User: The target is cell division protein ZapA from Thermosipho.

Target sequence: MIKKRFNINGRNYIVESDSDEKILDYIEKRIKELNEKYEELSSTDERFLVMLCELIEREYYLTEKINEILKRLNDLEERSLEDRSI

Starting antibody Fv, numbered sequentially along each chain: VH: EVQLLESGGGLEQPGGSLRLSCVVSGFDFSLSSMNWVRQAPGKGLEWVAIIRPGISYTYHADSVKGRFTISRDDSKNTLFLQMNNLRAEDTAVYYCTTGPLGPGYDHMEFWGQGTLVTVSS VL: DIVMTQSPLSLPVSPGEPASISCRSTQSLEYVDGNKLDWYLQKPGQSPQLLIYLASNRASGVPDRFSGSGSGTYFTLKISRVEAEDFGVYYCVQHKKIRHTFGQGTKLEIK

Computed backbone of the complex, before any changes:
């Protein structure tokens, strides 16, 4: 059981987890990065909203990139099958 | 190919207003943060403002806060800077900038050629 | 605000010689995805162009004579052999915070 302390907008949050320490370290660093990035937002709720929106926007962006790659791979597979017919 | 084209610069008097535009092509504007950066004659680069994608939160340098407003129209791939209550120290070339790596990566890889704003009596 | 300080402010160099420019920040720029520091070159009459991103990665089309290094609060841009197209003003910029801040610039000029 690992304990991590997150400081966001002057408030401490303590979480316990059985997760891999490498994953927890990554989470801690990402939360710290976003908290420092948006330090001008003094409202804790507003800061959390903006931090969450950045992560969701990044997820959406990466999903679109993955879908584009999958589409290109499918097109290449279809062309390979066509070249072998006849 | 990515192109950013600024327009709307010109000569204005102190207390006046200008609206700068930046039209973006060859790039998916809707998922990128956009910036304005300015350079006064003979001086270095100064960051002015950023607008996020999505819910479009904005941040402005203290030197322009309350006077300048960054905005975007994703349907027209256009970034704006509304400049009110202009001062002589706002005289600069204004660049629009963005980067290709998406949300959270605020690199300024793509730059326009700039538009000159001159504020004098 | 994170203050970025460049040294030297002017660097006379003969073509063919090496050059080194430093950038110091008042806070660590180190983070999970690297150091939040980029290098730009502005040639006379042109827009700035990205040279190095995240302290050490060359941007597309940038020759391998340019290299970036450093971490934390101290960063270096090196040119192994200066060529005619390399003269201009070099800027470092931090983007760890939403408010970007530039160094004051280093003018690379013919000796």
């Amino acid at each position: 059981m690992i304990k991590k302390r997150f400081n966001i907008n002057g408030r401490n949050y303590i979480v316990e987890s059985d997760s891999d320490e490498k994953i927890l370290d990554y989470i801690e660093k990402r939360i710290k990065e976003l908290n420092e990035k948006y330090e001008e937002l003094s409202s804790t709720d507003e800061r959390f909203l903006v931090m969450l929106c950045e992560l969701i926007e990044r997820e959406y962006y990466l999903t679109e990139k993955i879908n584009e790659i999958l589409k290109r791979l499918n097109d290449l597979e279809e062309r390979s099958l066509e070249d072998r017919s006849i | 190919e990515v192109q950013l084209l600024e327009s709307g610069g010109g000569l204005e008097q102190p207390g006046g207003s200008l609206r700068l535009s930046c039209v973006v092509s060859g790039f998916d504007f809707s998922l990128s943060s956009m910036n304005w950066v300015r350079q006064a004659p003979g001086k270095g680069l100064e960051w002015v403002a950023i607008i996020r994608p999505g819910i479009s939160y904005t941040y402005h340098a203290d030197s322009v806060k309350g006077r300048f407003t960054i905005s975007r129209d994703d349907s027209k791939n256009t970034l704006f800077l509304q400049m009110n209550n202009l001062r002589a120290e706002d005289t600069a070339v204004y660049y629009c900038t963005t980067g290709p790596l998406g949300p959270g990566y605020d690199h300024m890889e793509f730059w326009g050629q700039g538009t000159l704003v001159t504020v004098s009596s | 605000d994170i203050v970025m300080t460049q040294s030297p402010l002017s660097l006379p160099v003969s073509p063919g010689e090496p050059a080194s420019i430093s950038c110091r920040s008042t806070q660590s720029l180190e983070y999970v995805d690297g150091n939040k520091l980029d290098w730009y070159l502005q040639k006379p009459g042109q827009s700035p162009q990205l040279l190095i991103y995240l302290a050490s990665n060359r941007a597309s089309g940038v020759p391998d004579r340019f290299s970036g290094s450093g971490s934390g609060t101290y960063f270096t841009l090196k040119i192994s052999r200066v060529e005619a197209e390399d003269f201009g003003v070099y800027y470092c910029v931090q983007h760890k915070k939403i408010r970007h801040t530039f160094g004051q610039g280093t003018k690379l000029e013919i000796k």

Expert: All structures and binding effects here come from computation, not from measurement.

User: The first candidate combines heavy I55S, G104M and D106T. Originally, heavy I55 rests against target C53, heavy G104 grazes target K37 and E54, and heavy D106 forms a salt bridge with that lysine. What happens?

Expert: It is predicted to bind worse than the start, which remains the running best. No reliable pose emerges, so the lost salt bridge and crowding by methionine are only possible causes.

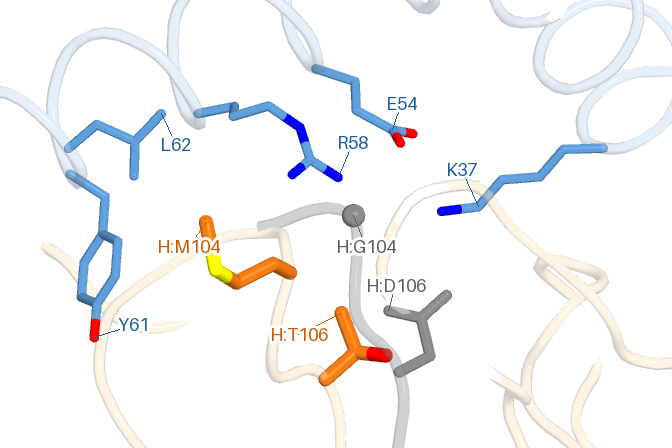
Heavy G104M and D106T near target K37, E54 and R58, with old side chains gray, new ones orange and target residues blue. These views use one predicted model apiece and draw its polar contacts as dashes; the description keeps to bonds found in a majority of the models.

User: What about heavy L31K, where leucine lies against target Y60 and Y61?

Expert: This candidate is less likely to bind, by the model. The lysine cannot be placed with confidence, but the two aromatic rings probably prefer a hydrophobic neighbor to a charged one.

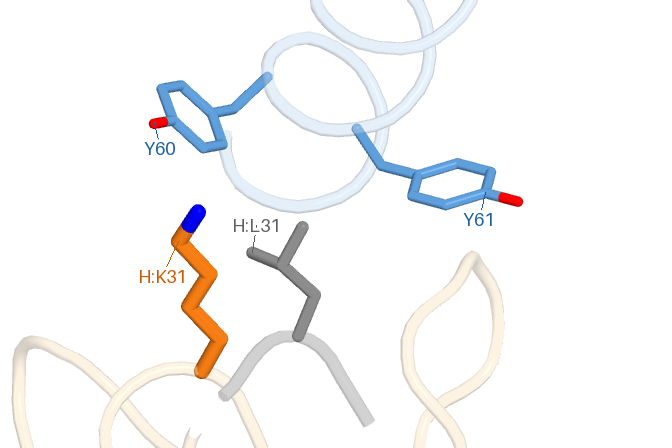
Heavy L31K beside target Y60 and Y61.

User: And heavy G104S, at the glycine that skims target K37 and E54?

Expert: Predicted binding is about the same, so the start stays. Serine brushes those residues plus target R30 and R58, apparently fitting without adding a firm interaction.

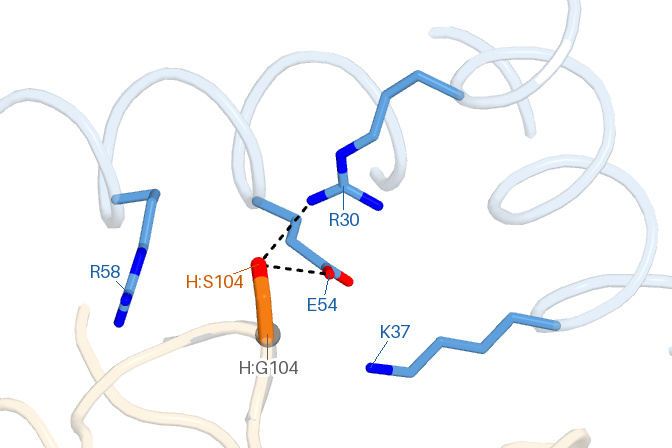
Heavy G104S among target R30, K37, E54 and R58.

User: How about heavy G104A with D106N, changing that glycine and the aspartate paired with target K37?

Expert: The pair is predicted to bind far worse, and has no dependable pose. Since serine is tolerated at heavy 104, losing the negative charge is a plausible cause, though alanine may contribute.

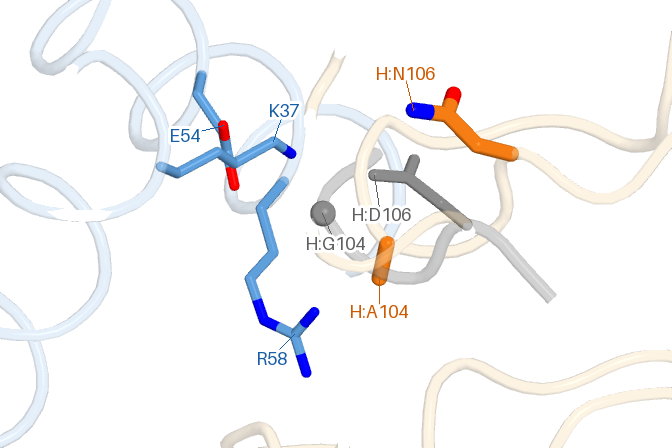
Heavy G104A and D106N near target K37, E54 and R58.

User: Next are heavy R52N, light Y31R and light V32F. The original arginine hydrogen-bonds to target Y38 and bridges to E54 and E57, close to positively charged K37. Light Y31 touches target E33, and light V32 meets target Y26, K29 and R30.

Expert: By the model, binding is about as likely as before, and none is kept. Heavy N52 retains only the hydrogen bond. Light R31 adds a salt bridge to target E36, and light F32 extends to target E33, which loses its bridge to light K36. Gains and losses may cancel.

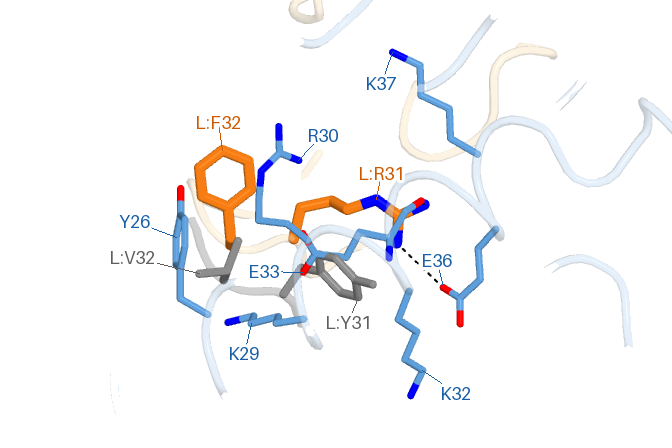
Light V32F and Y31R with target Y26, K29, R30, E33 and E36.

User: What do heavy G102I and light V32L do? The glycine scarcely reaches target R58 and Y61, while the valine sits against target Y26, K29 and R30.

Expert: This candidate is predicted to bind better and becomes the running best. Heavy I102 leans on target Y61, light L32 contacts target Y26 and R30, and light D33 gains a salt bridge to that arginine. Better hydrophobic coverage of the tyrosines may outweigh lost backbone hydrogen bonds from heavy P100 and L101, but neither mutation can be credited alone.

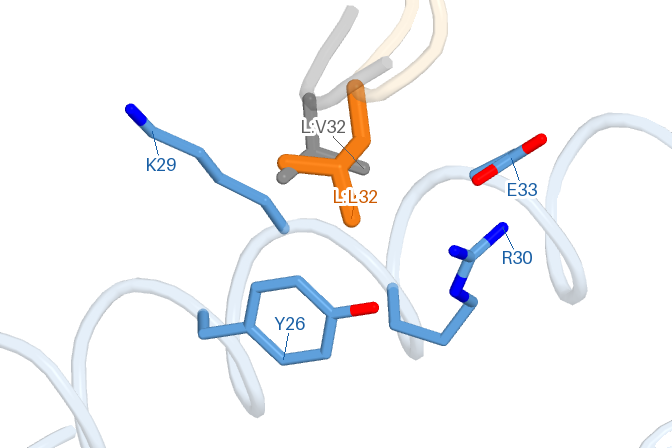
Light V32L beside target Y26, K29, R30 and E33.

User: On that background, what about heavy G54S, at a CDR-H2 glycine in faint contact with target E57?

Expert: The result is more likely to bind, by the model, and the serine is carried forward. It settles against target E57 and hydrogen-bonds to it. Giving the carboxylate a small polar partner probably explains the gain.

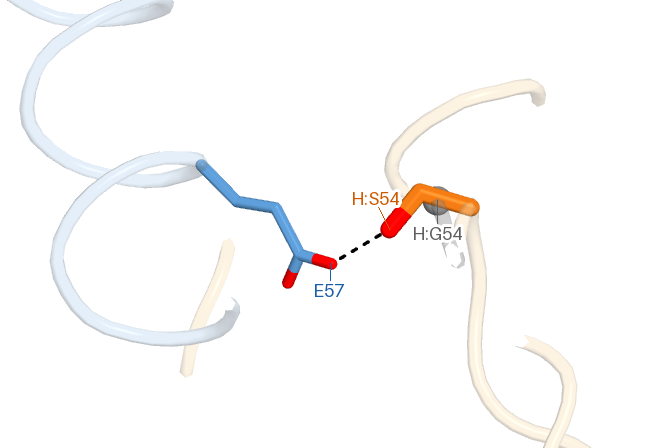
Heavy G54S next to target E57.

User: Now take heavy L101N, heavy Y105F and light Y31S. Heavy L101 grazes target Y61, and heavy Y105 has no consistent contact. Light Y31 lies on target E33, hydrogen-bonding to its backbone and to target E36.

Expert: Together they are predicted to bind better, giving a new running best. Heavy N101 and F105 only brush target Y61 and R58, respectively. Light S31 still touches target E33, now joined by light L32, but lacks the tyrosine's hydrogen bonds. These contacts do not readily explain the improvement.

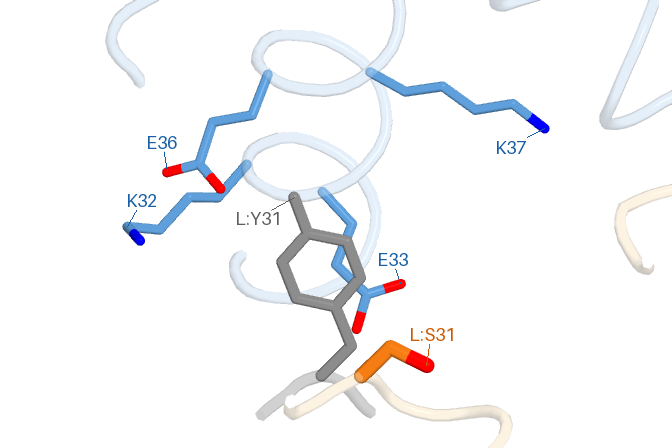
Light Y31S near target K32, E33, E36 and K37.

User: What follows from heavy R52L, heavy D106F and light L32N? Heavy R52 currently hydrogen-bonds to target Y38, touches V50 and bridges to E57. Heavy D106 pairs with target K37, and light L32 covers target Y26, K29, R30 and E33.

Expert: Binding is predicted to be worse, so the running best holds. Heavy L52 and F106 both rest on target Y38, the latter also on K37, but the hydrogen bond and both salt bridges are gone. Light N32 loses most of the leucine's packing. The swaps seem to mismatch polar and nonpolar sites, though their shares are unknown.

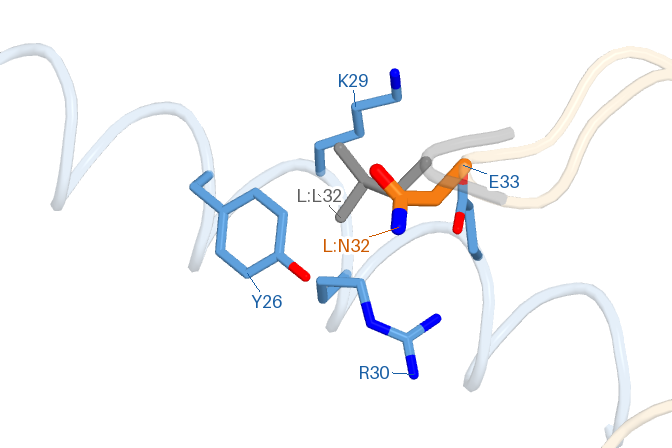
Light L32N with target Y26, K29, R30 and E33.

User: And heavy L31F with I102M? Both original residues touch target Y61, and the leucine also meets target Y60.

Expert: The prediction hardly moves, and neither is adopted. Both replacements keep the same partners, suggesting that this aromatic patch accepts several hydrophobic shapes.

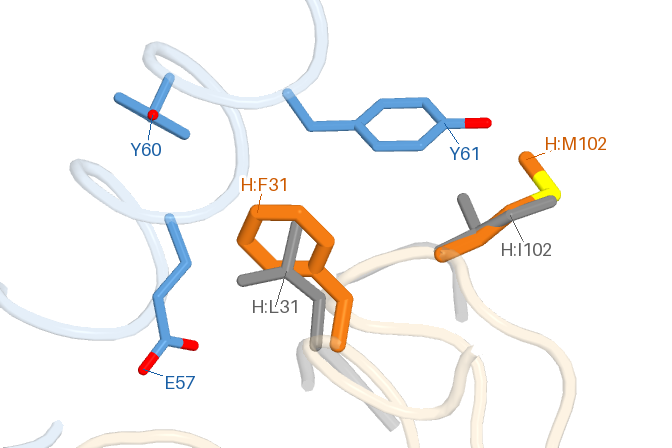
Heavy L31F and I102M near target E57, Y60 and Y61.

User: Consider heavy R52F, heavy Y57S and light L32E. The arginine engages target Y38, V50 and E57, the tyrosine lies across target L41, E46 and V50, and the leucine covers the patch around target Y26.

Expert: By the model, this candidate is less likely to bind, and it is dropped. Heavy F52 touches target K37 in place of the arginine's partners, heavy S57 hardly reaches target V50, and light E32 loses target Y26 and R30. Reduced packing and missing polar bonds could both matter.

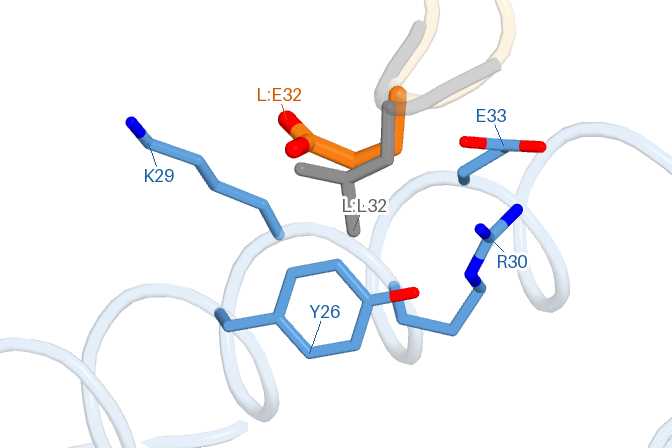
Light L32E beside target Y26, K29, R30 and E33.

User: What about heavy I102L and P103Q in CDR-H3? The isoleucine contacts target Y61, and the proline contacts target E57, R58 and Y61.

Expert: They are predicted to bind worse and are not kept. Both new residues retain those partners, so their contacts give no clear explanation. Heavy L31 loses target Y61, however, and replacing a rigid proline may shift how the loops sit.

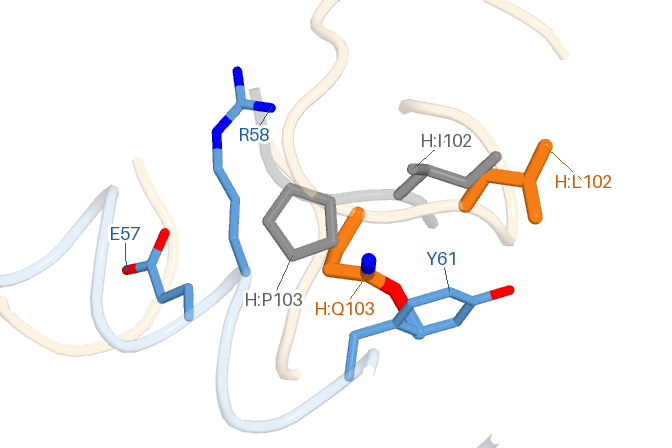
Heavy P103Q and I102L with target E57, R58 and Y61.

User: How do heavy R52E and light K97Q fare? The arginine bonds to target Y38 and E57, and the lysine forms a salt bridge with target E39.

Expert: Predicted binding is essentially unchanged, and the running best stays. Both salt bridges vanish, with light Q97 only skimming the target, yet heavy E52 still hydrogen-bonds to target Y38. Asparagine also keeps that bond, whereas leucine and phenylalanine do not, so it may matter more than charge.

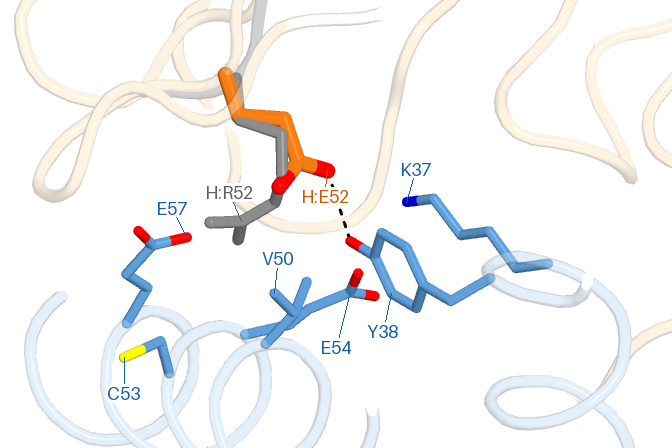
Heavy R52E among target K37, Y38, V50, E54 and E57.

User: And light S31N, where serine touches target E33?

Expert: It is about equally likely to bind, by the model, so serine remains. Asparagine makes the same contact, suggesting that either small polar residue serves.

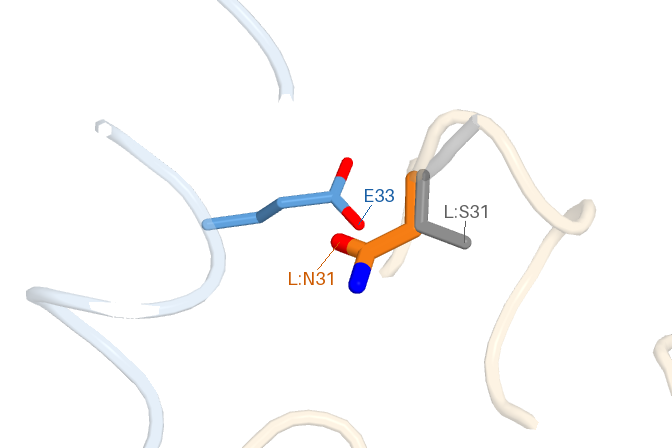
Light S31N next to target E33.

User: What about heavy Y59M and D106P? The tyrosine rests on target Y38 and E40, and the aspartate pairs with target K37.

Expert: This candidate is predicted to bind worse and is set aside. Heavy M59 keeps only target E40, and heavy P106 finds no stable partner. The missing salt bridge is again a suspect, alongside lost aromatic packing and proline's constraint on the backbone.

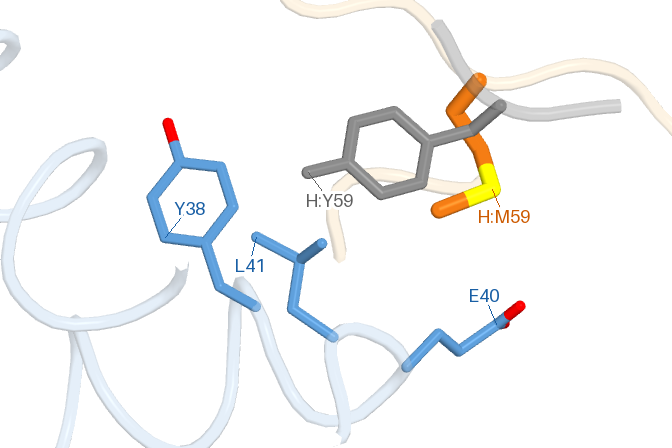
Heavy Y59M near target Y38, E40 and L41.

User: Which design is best overall, and what does this target want?

Expert: The best carries heavy G54S, L101N, G102I and Y105F with light Y31S and V32L. It is predicted to bind far better than the start, with moderate confidence in the modelled interface.

Its sequence: VH: EVQLLESGGGLEQPGGSLRLSCVVSGFDFSLSSMNWVRQAPGKGLEWVAIIRPSISYTYHADSVKGRFTISRDDSKNTLFLQMNNLRAEDTAVYYCTTGPNIPGFDHMEFWGQGTLVTVSS VL: DIVMTQSPLSLPVSPGEPASISCRSTQSLESLDGNKLDWYLQKPGQSPQLLIYLASNRASGVPDRFSGSGSGTYFTLKISRVEAEDFGVYYCVQHKKIRHTFGQGTKLEIK

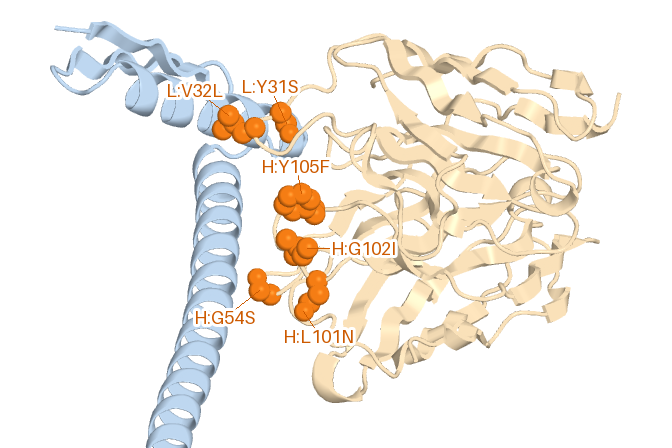
The final complex, with the target pale blue, the binder pale orange and side chains that differ from the start as orange spheres.

The predictions favor hydrophobic side chains on two tyrosine patches: heavy 31 and 102 at target Y60 and Y61, and light 32 at target Y26. Elsewhere they favor specific polar partners: serine at heavy 54 for target E57, a hydrogen-bonding residue at heavy 52 for target Y38, and aspartate at heavy 106 for target K37. They also lean toward keeping heavy Y57, Y59 and P103 for packing.

They argue against lysine at heavy 31, nonpolar residues at heavy 52, polar ones at light 32, and replacing heavy D106. Only the gain from heavy G54S and the loss from heavy L31K are isolated effects; the other preferences are inferred from combined mutations.